# Mutating a nanobody against 1,4-alpha-glucan branching enzyme

Our target was 1,4-alpha-glucan branching enzyme from Pseudomonadota, possibly just one domain of it: MAETTTDHQTVREWAERHQGKPAAVRSTHKGGDVGIVRIMFPDAPNSEHDALVEISWDEFFDEFEKKQLALLYEPDSMFSKMVSRENAGGRGH

Our starting nanobody, numbered sequentially along the chain, was: QVQLQESGGGLVQPGGSLRLSCAASGRIDSRDAIGWFRQAPGKGREFVASITLIGGITDYTDSVKGRFTISRDNAKNTMYLQMNNLKPEDTATYYCARDGGNYSALEEAEYDHWGQGTQVTVSS

Folding the sequences together gives this model.
């Protein structure tokens, strides 16, 4: 079942449980800008390592709050998508 | 493989309404997002709205909030963009697109299948 969260510990714990790492899109990660943030799964099939650069969780969450993002995710799989926090359909999940 | 077909565009006066449809054929995964983008003459394509199929989470660009509503029907193969209180700046070609990736419903680069577009013109 998919859930939505803005809680940093929930995001980090879910990612690390699935061997996910905080990342930024390489083409946007310049000029002092963290850029577009993602959770990458380096060990998954069809990994996009060349398009992504690993960043710290601190950098990730600074951007996550700056852009007011939320994570839509499945607790028991590697599925996630970034969505806008303001327009997320879930309430407080 | 998925194919997308937009319909419902047209000419409308300022303050009017239109409802765009995006019919999908082929397989749509419940993990996908469907987005609407638009491109005005001389400008780049910009994000308008999206809906995630799982969770039904909608997102909108600021200039359309409160006026546009993205939705889907219960069959889940057709998505809609209800556009109310239309303004001249909404004039553009509108495209629907499918995001089959695992990263973001907000970024154009994640959308891998695109319709051909439908023209919306808002003019007195």
């Amino acid at each position: 079942m998919a859930e939505t969260t803005t809680d940093h510990q929930t995001v980090r714990e879910w990612a690390e449980r699935h061997q996910g790492k905080p990342a930024a899109v390489r083409s946007t990660h310049k000029g002092g800008d963290v850029g577009i943030v993602r959770i990458m799964f380096p060990d998954a099939p069809n990994s996009e390592h060349d398009a992504l650069v690993e960043i710290s969780w601190d950098e990730f969450f600074d951007e996550f709050e700056k852009k007011q993002l939320a994570l839509l995710y499945e607790p028991d799989s590697m599925f996630s998508k970034m969505v806008s926090r303001e327009n997320a359909g879930g309430r407080g999940h | 493989q998925v194919q997308l077909q937009e319909s419902g565009g047209g000419l409308v006066q300022p303050g009017g309404s239109l409802r765009l449809s995006c019919a999908a054929s082929g397989r749509i995964d419940s993990r996908d997002a469907i987005g609407w983008f638009r491109q005005a003459p001389g400008k780049g394509r910009e994000f308008v709205a999206s809906i995630t199929l799982i969770g039904g989470i909608t997102d909108y660009t600021d200039s359309v909030k409160g006026r546009f509503t993205i939705s889907r029907d219960n069959a889940k193969n057709t998505m809609y963009l209800q556009m109310n209180n239309l303004k001249p700046e909404d004039t553009a070609t509108y495209y629907c697109a499918r995001d089959g990736g695992n990263y973001s419903a907000l970024e154009e680069a994640e959308y891998d299948h695109w319709g051909q577009g439908t023209q919306v013109t808002v003019s007195s």

Every structure and outcome you'll meet here was computed rather than measured.

## Y103R

We began in the nanobody's CDR3, where Y103 lay against the target's R38 and L52 and hydrogen-bonded to M82, backbone to backbone. With Y103R, predicted binding improved greatly, and this became the running best.

The arginine formed a salt bridge with the target's E48 and a backbone hydrogen bond to K81, while the L52 and M82 contacts went. Reaching E48 probably outweighed the cost of lying beside R38, another positive charge.

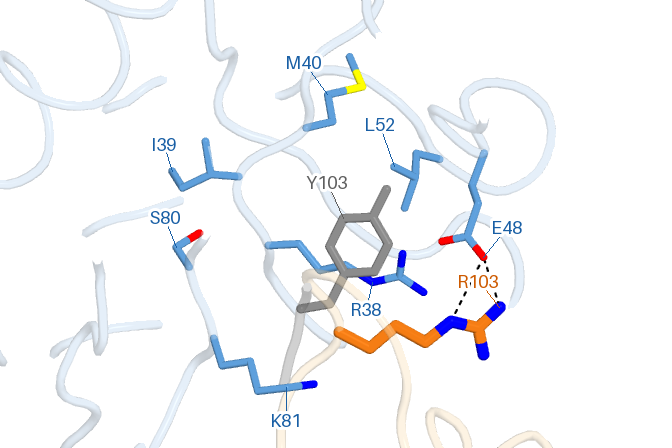
Y103R with the target's R38, E48, L52 and K81; in the close-ups, the old side chain is gray, the new one orange and the target's residues blue. The close-ups each come from a single predicted structure, whose polar contacts are dashed; the discussion ignores those that don't recur across predictions.

## I54F

Over in CDR2, I54 rested on the target's F79. The computed effect of I54F on binding was unfavorable, so we kept isoleucine.

The phenylalanine touched more of the target, adding M1, A2 and E74. Those contacts don't explain the loss, though a rigid ring may have fitted awkwardly.

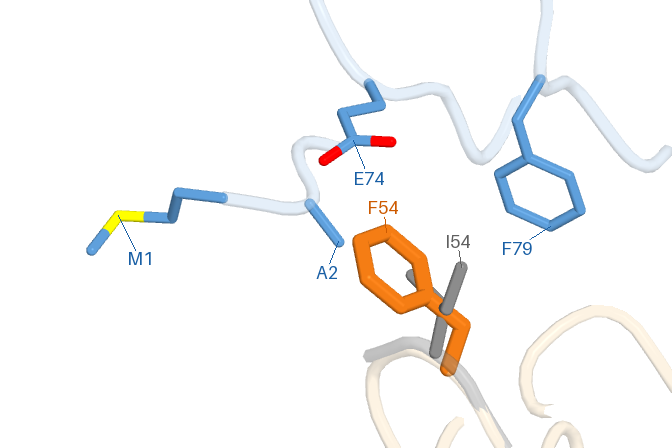
I54F with the target's M1, A2, E74 and F79.

## E110L

Back in CDR3, E110 leaned on the target's I36 and formed a salt bridge with R38. The E110L variant was predicted to bind far more weakly than the running best.

No reliable bound arrangement emerged. Leucine cannot pair with R38, which suggested that the charge mattered.

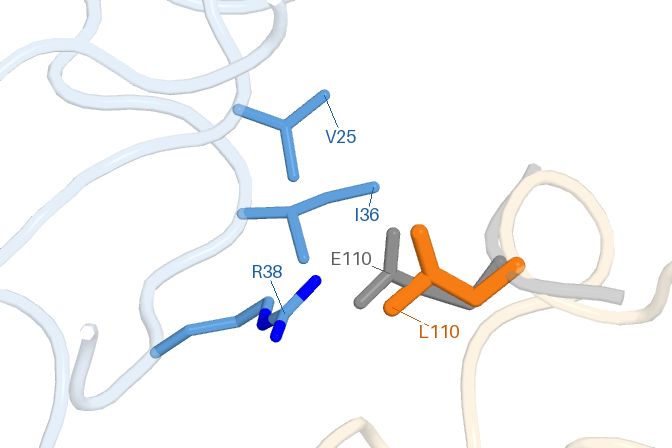
E110L with the target's V25, I36 and R38.

## S104G

S104, also in CDR3, only grazed the target's I36 and M82. Predicted binding with S104G held, and the running best stayed as it was.

Glycine kept just a faint touch on M82. The serine side chain apparently contributed little.

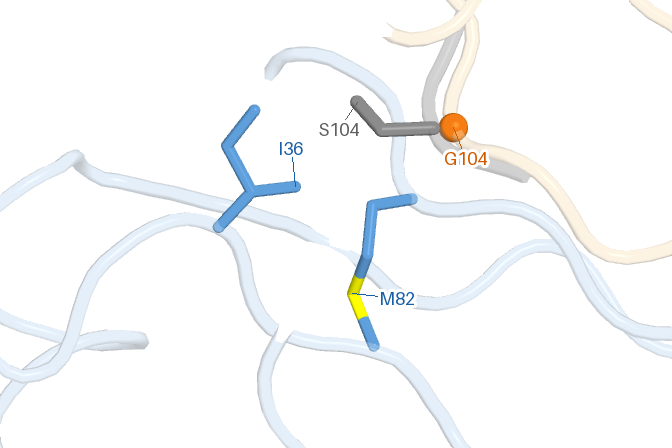
S104G with the target's I36 and M82.

## D59L

In CDR2, D59 sat against the target's S84, hydrogen-bonding to its backbone and to N87. The modelled effect of D59L was essentially nil, so aspartate stayed.

Leucine lay against the target's V83, S84 and N87, and the nanobody's T58 lost its backbone hydrogen bond to N87. Nonpolar contact seems to have roughly repaid the missing hydrogen bonds.

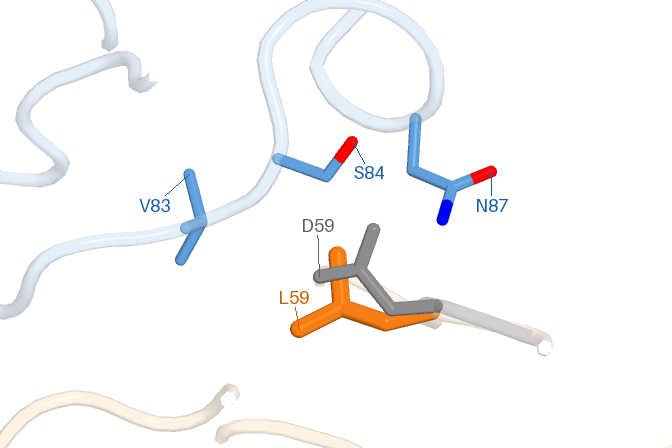
D59L with the target's V83, S84 and N87.

## E110R

This step returned to E110, the CDR3 partner of the target's I36 and R38. In the E110R variant, the predicted bond with the target was far weaker than in the running best.

The complex could not be modelled with confidence. We had put a positive charge opposite R38, probably turning attraction into repulsion.

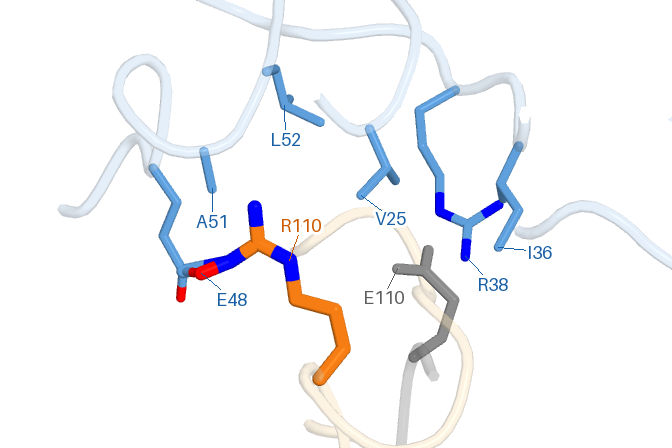
E110R with the target's I36, R38 and E48.

## A33D

Now to CDR1, where little A33 nestled against the target's K81. With A33D, predicted binding worsened sharply.

You might find that surprising, because the aspartate did form a salt bridge with K81. But CDR3's contacts shifted: G101 and R103 lost their backbone hydrogen bonds to K81, and N102 lost its bond to M78. New bonds, including ones from the nanobody's G100 to K81 and N102 to S80, evidently didn't compensate. The larger side chain probably disturbed the fit around the lysine.

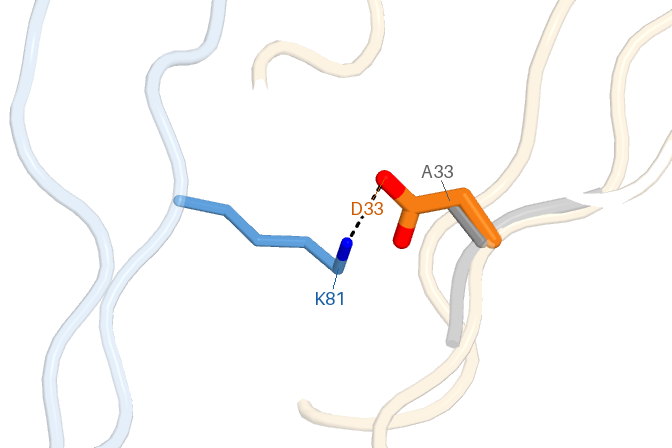
A33D with the target's K81.

## S104L

We came back to S104 in CDR3, with its light touch on the target's I36 and M82. The computed effect of S104L was strongly unfavorable.

Leucine settled against M82, but the nanobody's A105 lost its backbone pairing with that residue, E107 left I36, and T58 lost its bond to N87. Since glycine had been tolerated, the likely trouble was bulk displacing the loop.

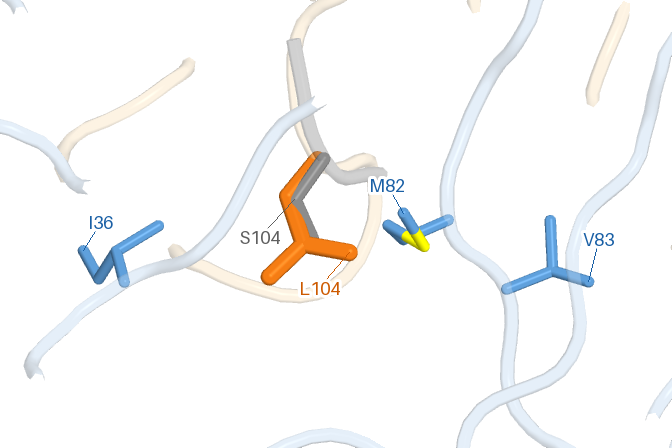
S104L with the target's I36, M82 and V83.

## D99Y

D99 in CDR3 held the target's K81 through a salt bridge and a backbone hydrogen bond. The D99Y variant was expected to bind far more weakly than the running best.

There was no trustworthy model of the complex to inspect. Tyrosine both removed a charge and added a large ring, and this step alone couldn't separate those effects.

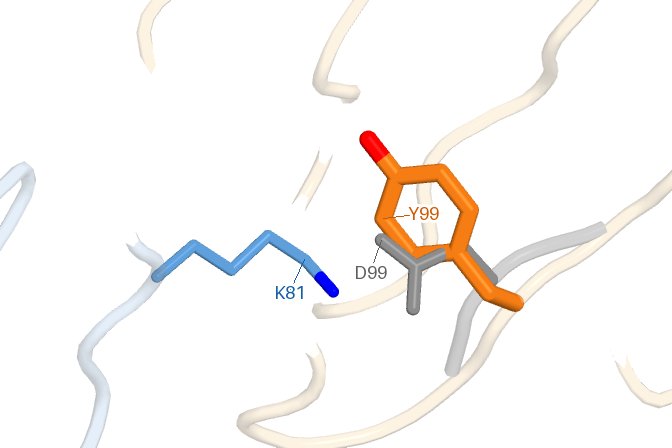
D99Y with the target's K81.

## N102Q

Further along CDR3, N102 hydrogen-bonded to the backbone of the target's M78 and S80, and rested against S80. Predicted binding with N102Q worsened, so asparagine stayed.

Glutamine kept those backbone bonds, added a hydrogen bond to S80 and touched F79. The contacts offer no clear explanation; perhaps the longer side chain held the same geometry less comfortably.

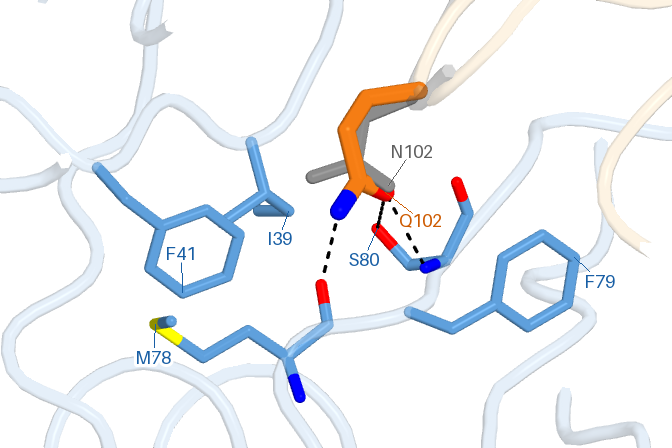
N102Q with the target's M78, F79 and S80.

## L106Y

L106 in CDR3 covered V83 and S84 on a strand of the target. The modelled effect of L106Y was neutral, and we retained leucine.

Tyrosine lay against the target's L69 and M82 instead. The nanobody's S104 gained contact with M82, while T58 and N102 lost hydrogen bonds to N87 and S80, respectively. It looked like an even trade between neighboring patches.

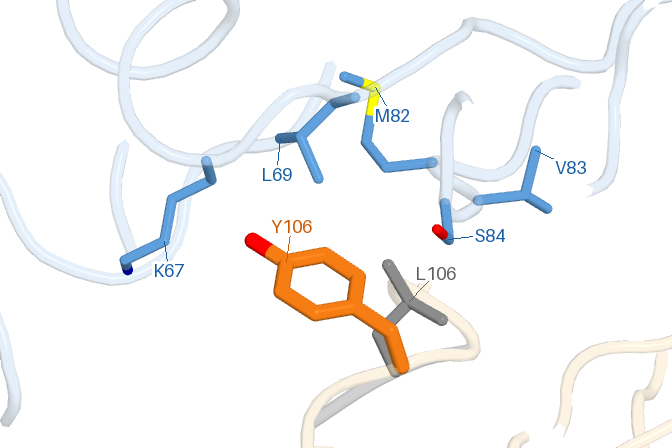
L106Y with the target's L69, M82, V83 and S84.

## I54L

We revisited I54, the CDR2 residue against the target's F79. The I54L variant was predicted to bind about as strongly as the running best, which remained unchanged.

Leucine kept F79 and reached the target's A2 and E74, while the nanobody's N102 lost its bond to S80. Set beside phenylalanine, this suggested that a medium-sized aliphatic side chain was enough.

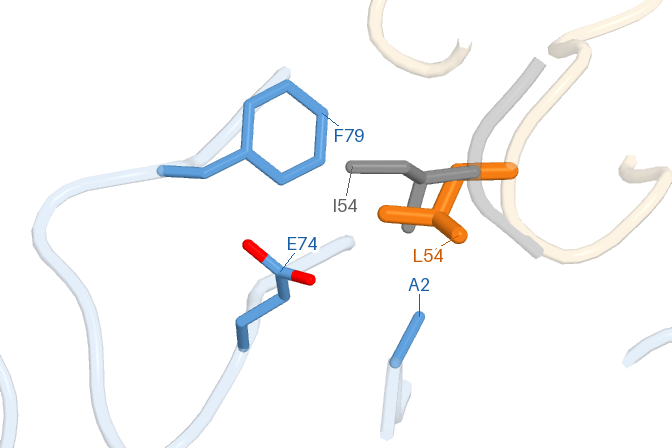
I54L with the target's A2, E74 and F79.

## A33V

Next came another mutation of A33, CDR1's contact with the target's K81. With A33V, predicted binding fell steeply.

No dependable binding arrangement was found. Valine and aspartate differ in chemistry, but both are bigger than alanine, so lack of room was the simplest reading.

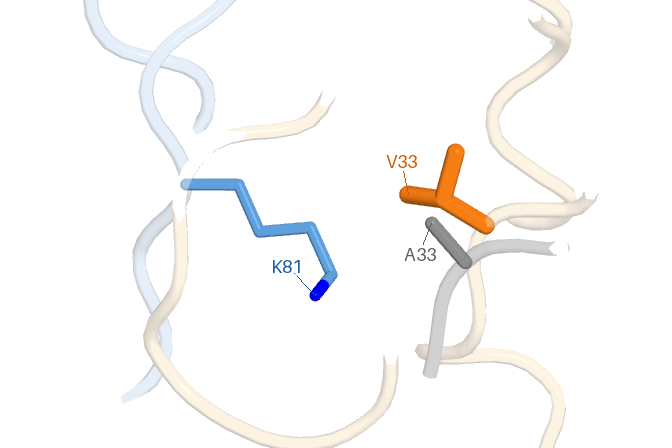
A33V with the target's K81.

## E110D

Here we shortened E110, which reached from CDR3 to the target's I36 and R38. The computed effect of E110D was unfavorable, though milder than with leucine or arginine.

Aspartate preserved the R38 salt bridge but lost I36, and the nanobody's R103 lost its backbone hydrogen bond to K81. So charge seemed to matter most, with glutamate's length adding something further.

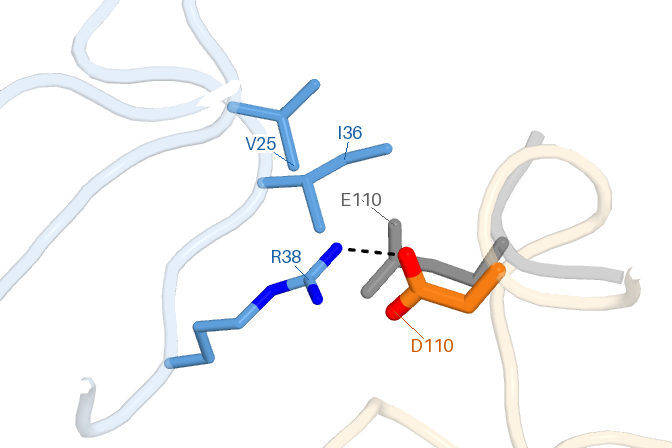
E110D with the target's I36 and R38.

## D99S

We returned to D99 in CDR3, with its salt bridge and backbone hydrogen bond to the target's K81. In the D99S variant, the predicted bond with the target was stronger than in the running best, and we carried the mutation forward alongside Y103R.

Serine kept the backbone bond and replaced the salt bridge with a hydrogen bond to K81; elsewhere, the nanobody's D59 let go of N87. So the charge was dispensable, and tyrosine's problem had more likely been size. A small, neutral polar group may also be easier to bury than a carboxylate.

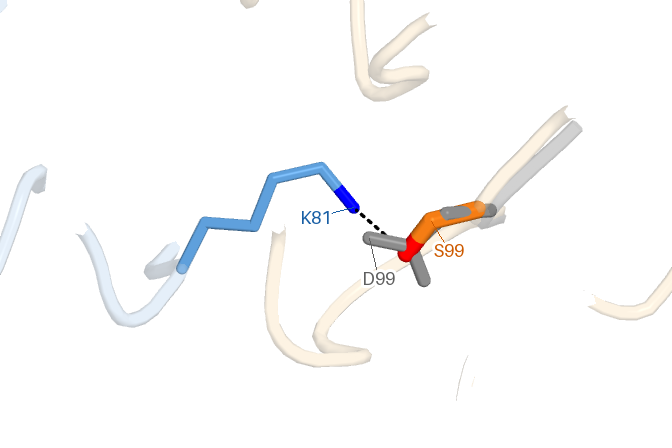
D99S with the target's K81.

## N102I

In this new running best, CDR3's N102 still hydrogen-bonded to the backbone of the target's M78 and S80. Predicted binding with N102I worsened greatly.

Isoleucine, whose side chain cannot make those bonds, lay against the target's R38 instead. The nanobody's S99 lost a hydrogen bond to K81 and D59 lost its bond to the S84 backbone, with some gains elsewhere. Together with glutamine, this suggested that both the amide and its reach mattered.

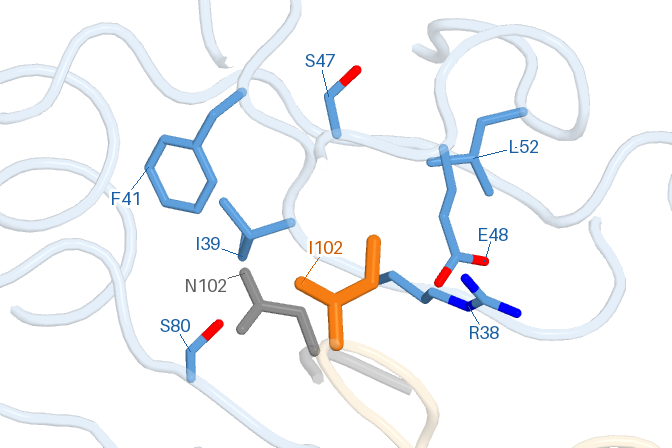
N102I with the target's R38, I39 and S80.

## S104G with S99 in place

S104 in CDR3 now just brushed the target's K81 and M82. The modelled effect of S104G was again negligible, and serine stayed.

Glycine brushed the same residues. The nanobody's R31 gained a salt bridge with E74 and I54 touched A2, without apparent benefit. Smallness seemed to be all this position required.

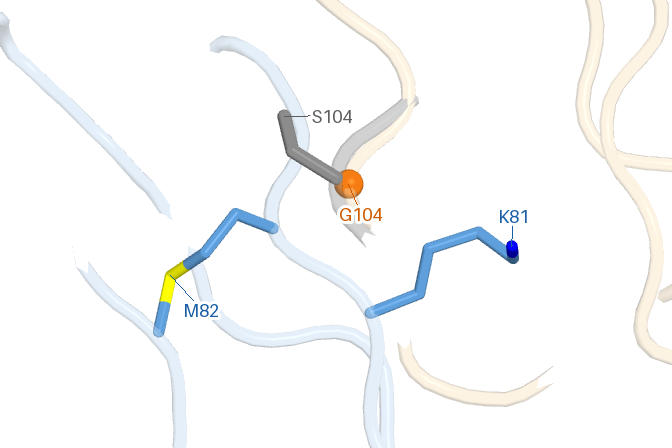
S104G with the target's K81 and M82.

## The resulting design

The best design overall carried Y103R and D99S, had a confidently modelled interface, and was predicted to bind far better than our starting nanobody: QVQLQESGGGLVQPGGSLRLSCAASGRIDSRDAIGWFRQAPGKGREFVASITLIGGITDYTDSVKGRFTISRDNAKNTMYLQMNNLKPEDTATYYCARSGGNRSALEEAEYDHWGQGTQVTVSS

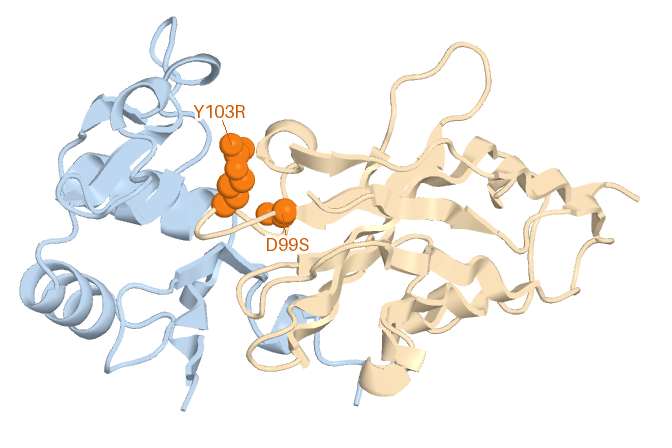
The whole final complex, with the target pale blue, the nanobody pale orange and the side chains at positions 99 and 103 as orange spheres.

## What this target wants

So what did the predictions favor? At the center was the target's strand from S80 to S84, especially K81, which the nanobody's R31, A33, S99, G101, R103 and A105 surrounded. Here they favored alanine at nanobody position 33, small polar serine at 99, and serine or glycine at 104. Asparagine suited 102, bonding to the target's M78 and S80 backbone.

Beside that strand, they favored matched charges: arginine at nanobody position 103 for the target's E48, and glutamate at 110 for R38 and I36. The edges were more forgiving, accepting isoleucine or leucine at 54, aspartate or leucine at 59, and leucine or tyrosine at 106.

They disfavored added bulk at nanobody positions 33, 54, 99 and 104, a longer or nonpolar side chain at 102, and shortening, neutralizing or reversing the acid at 110. An extra contact, even a salt bridge, was no guarantee of better predicted binding when the fit around it suffered.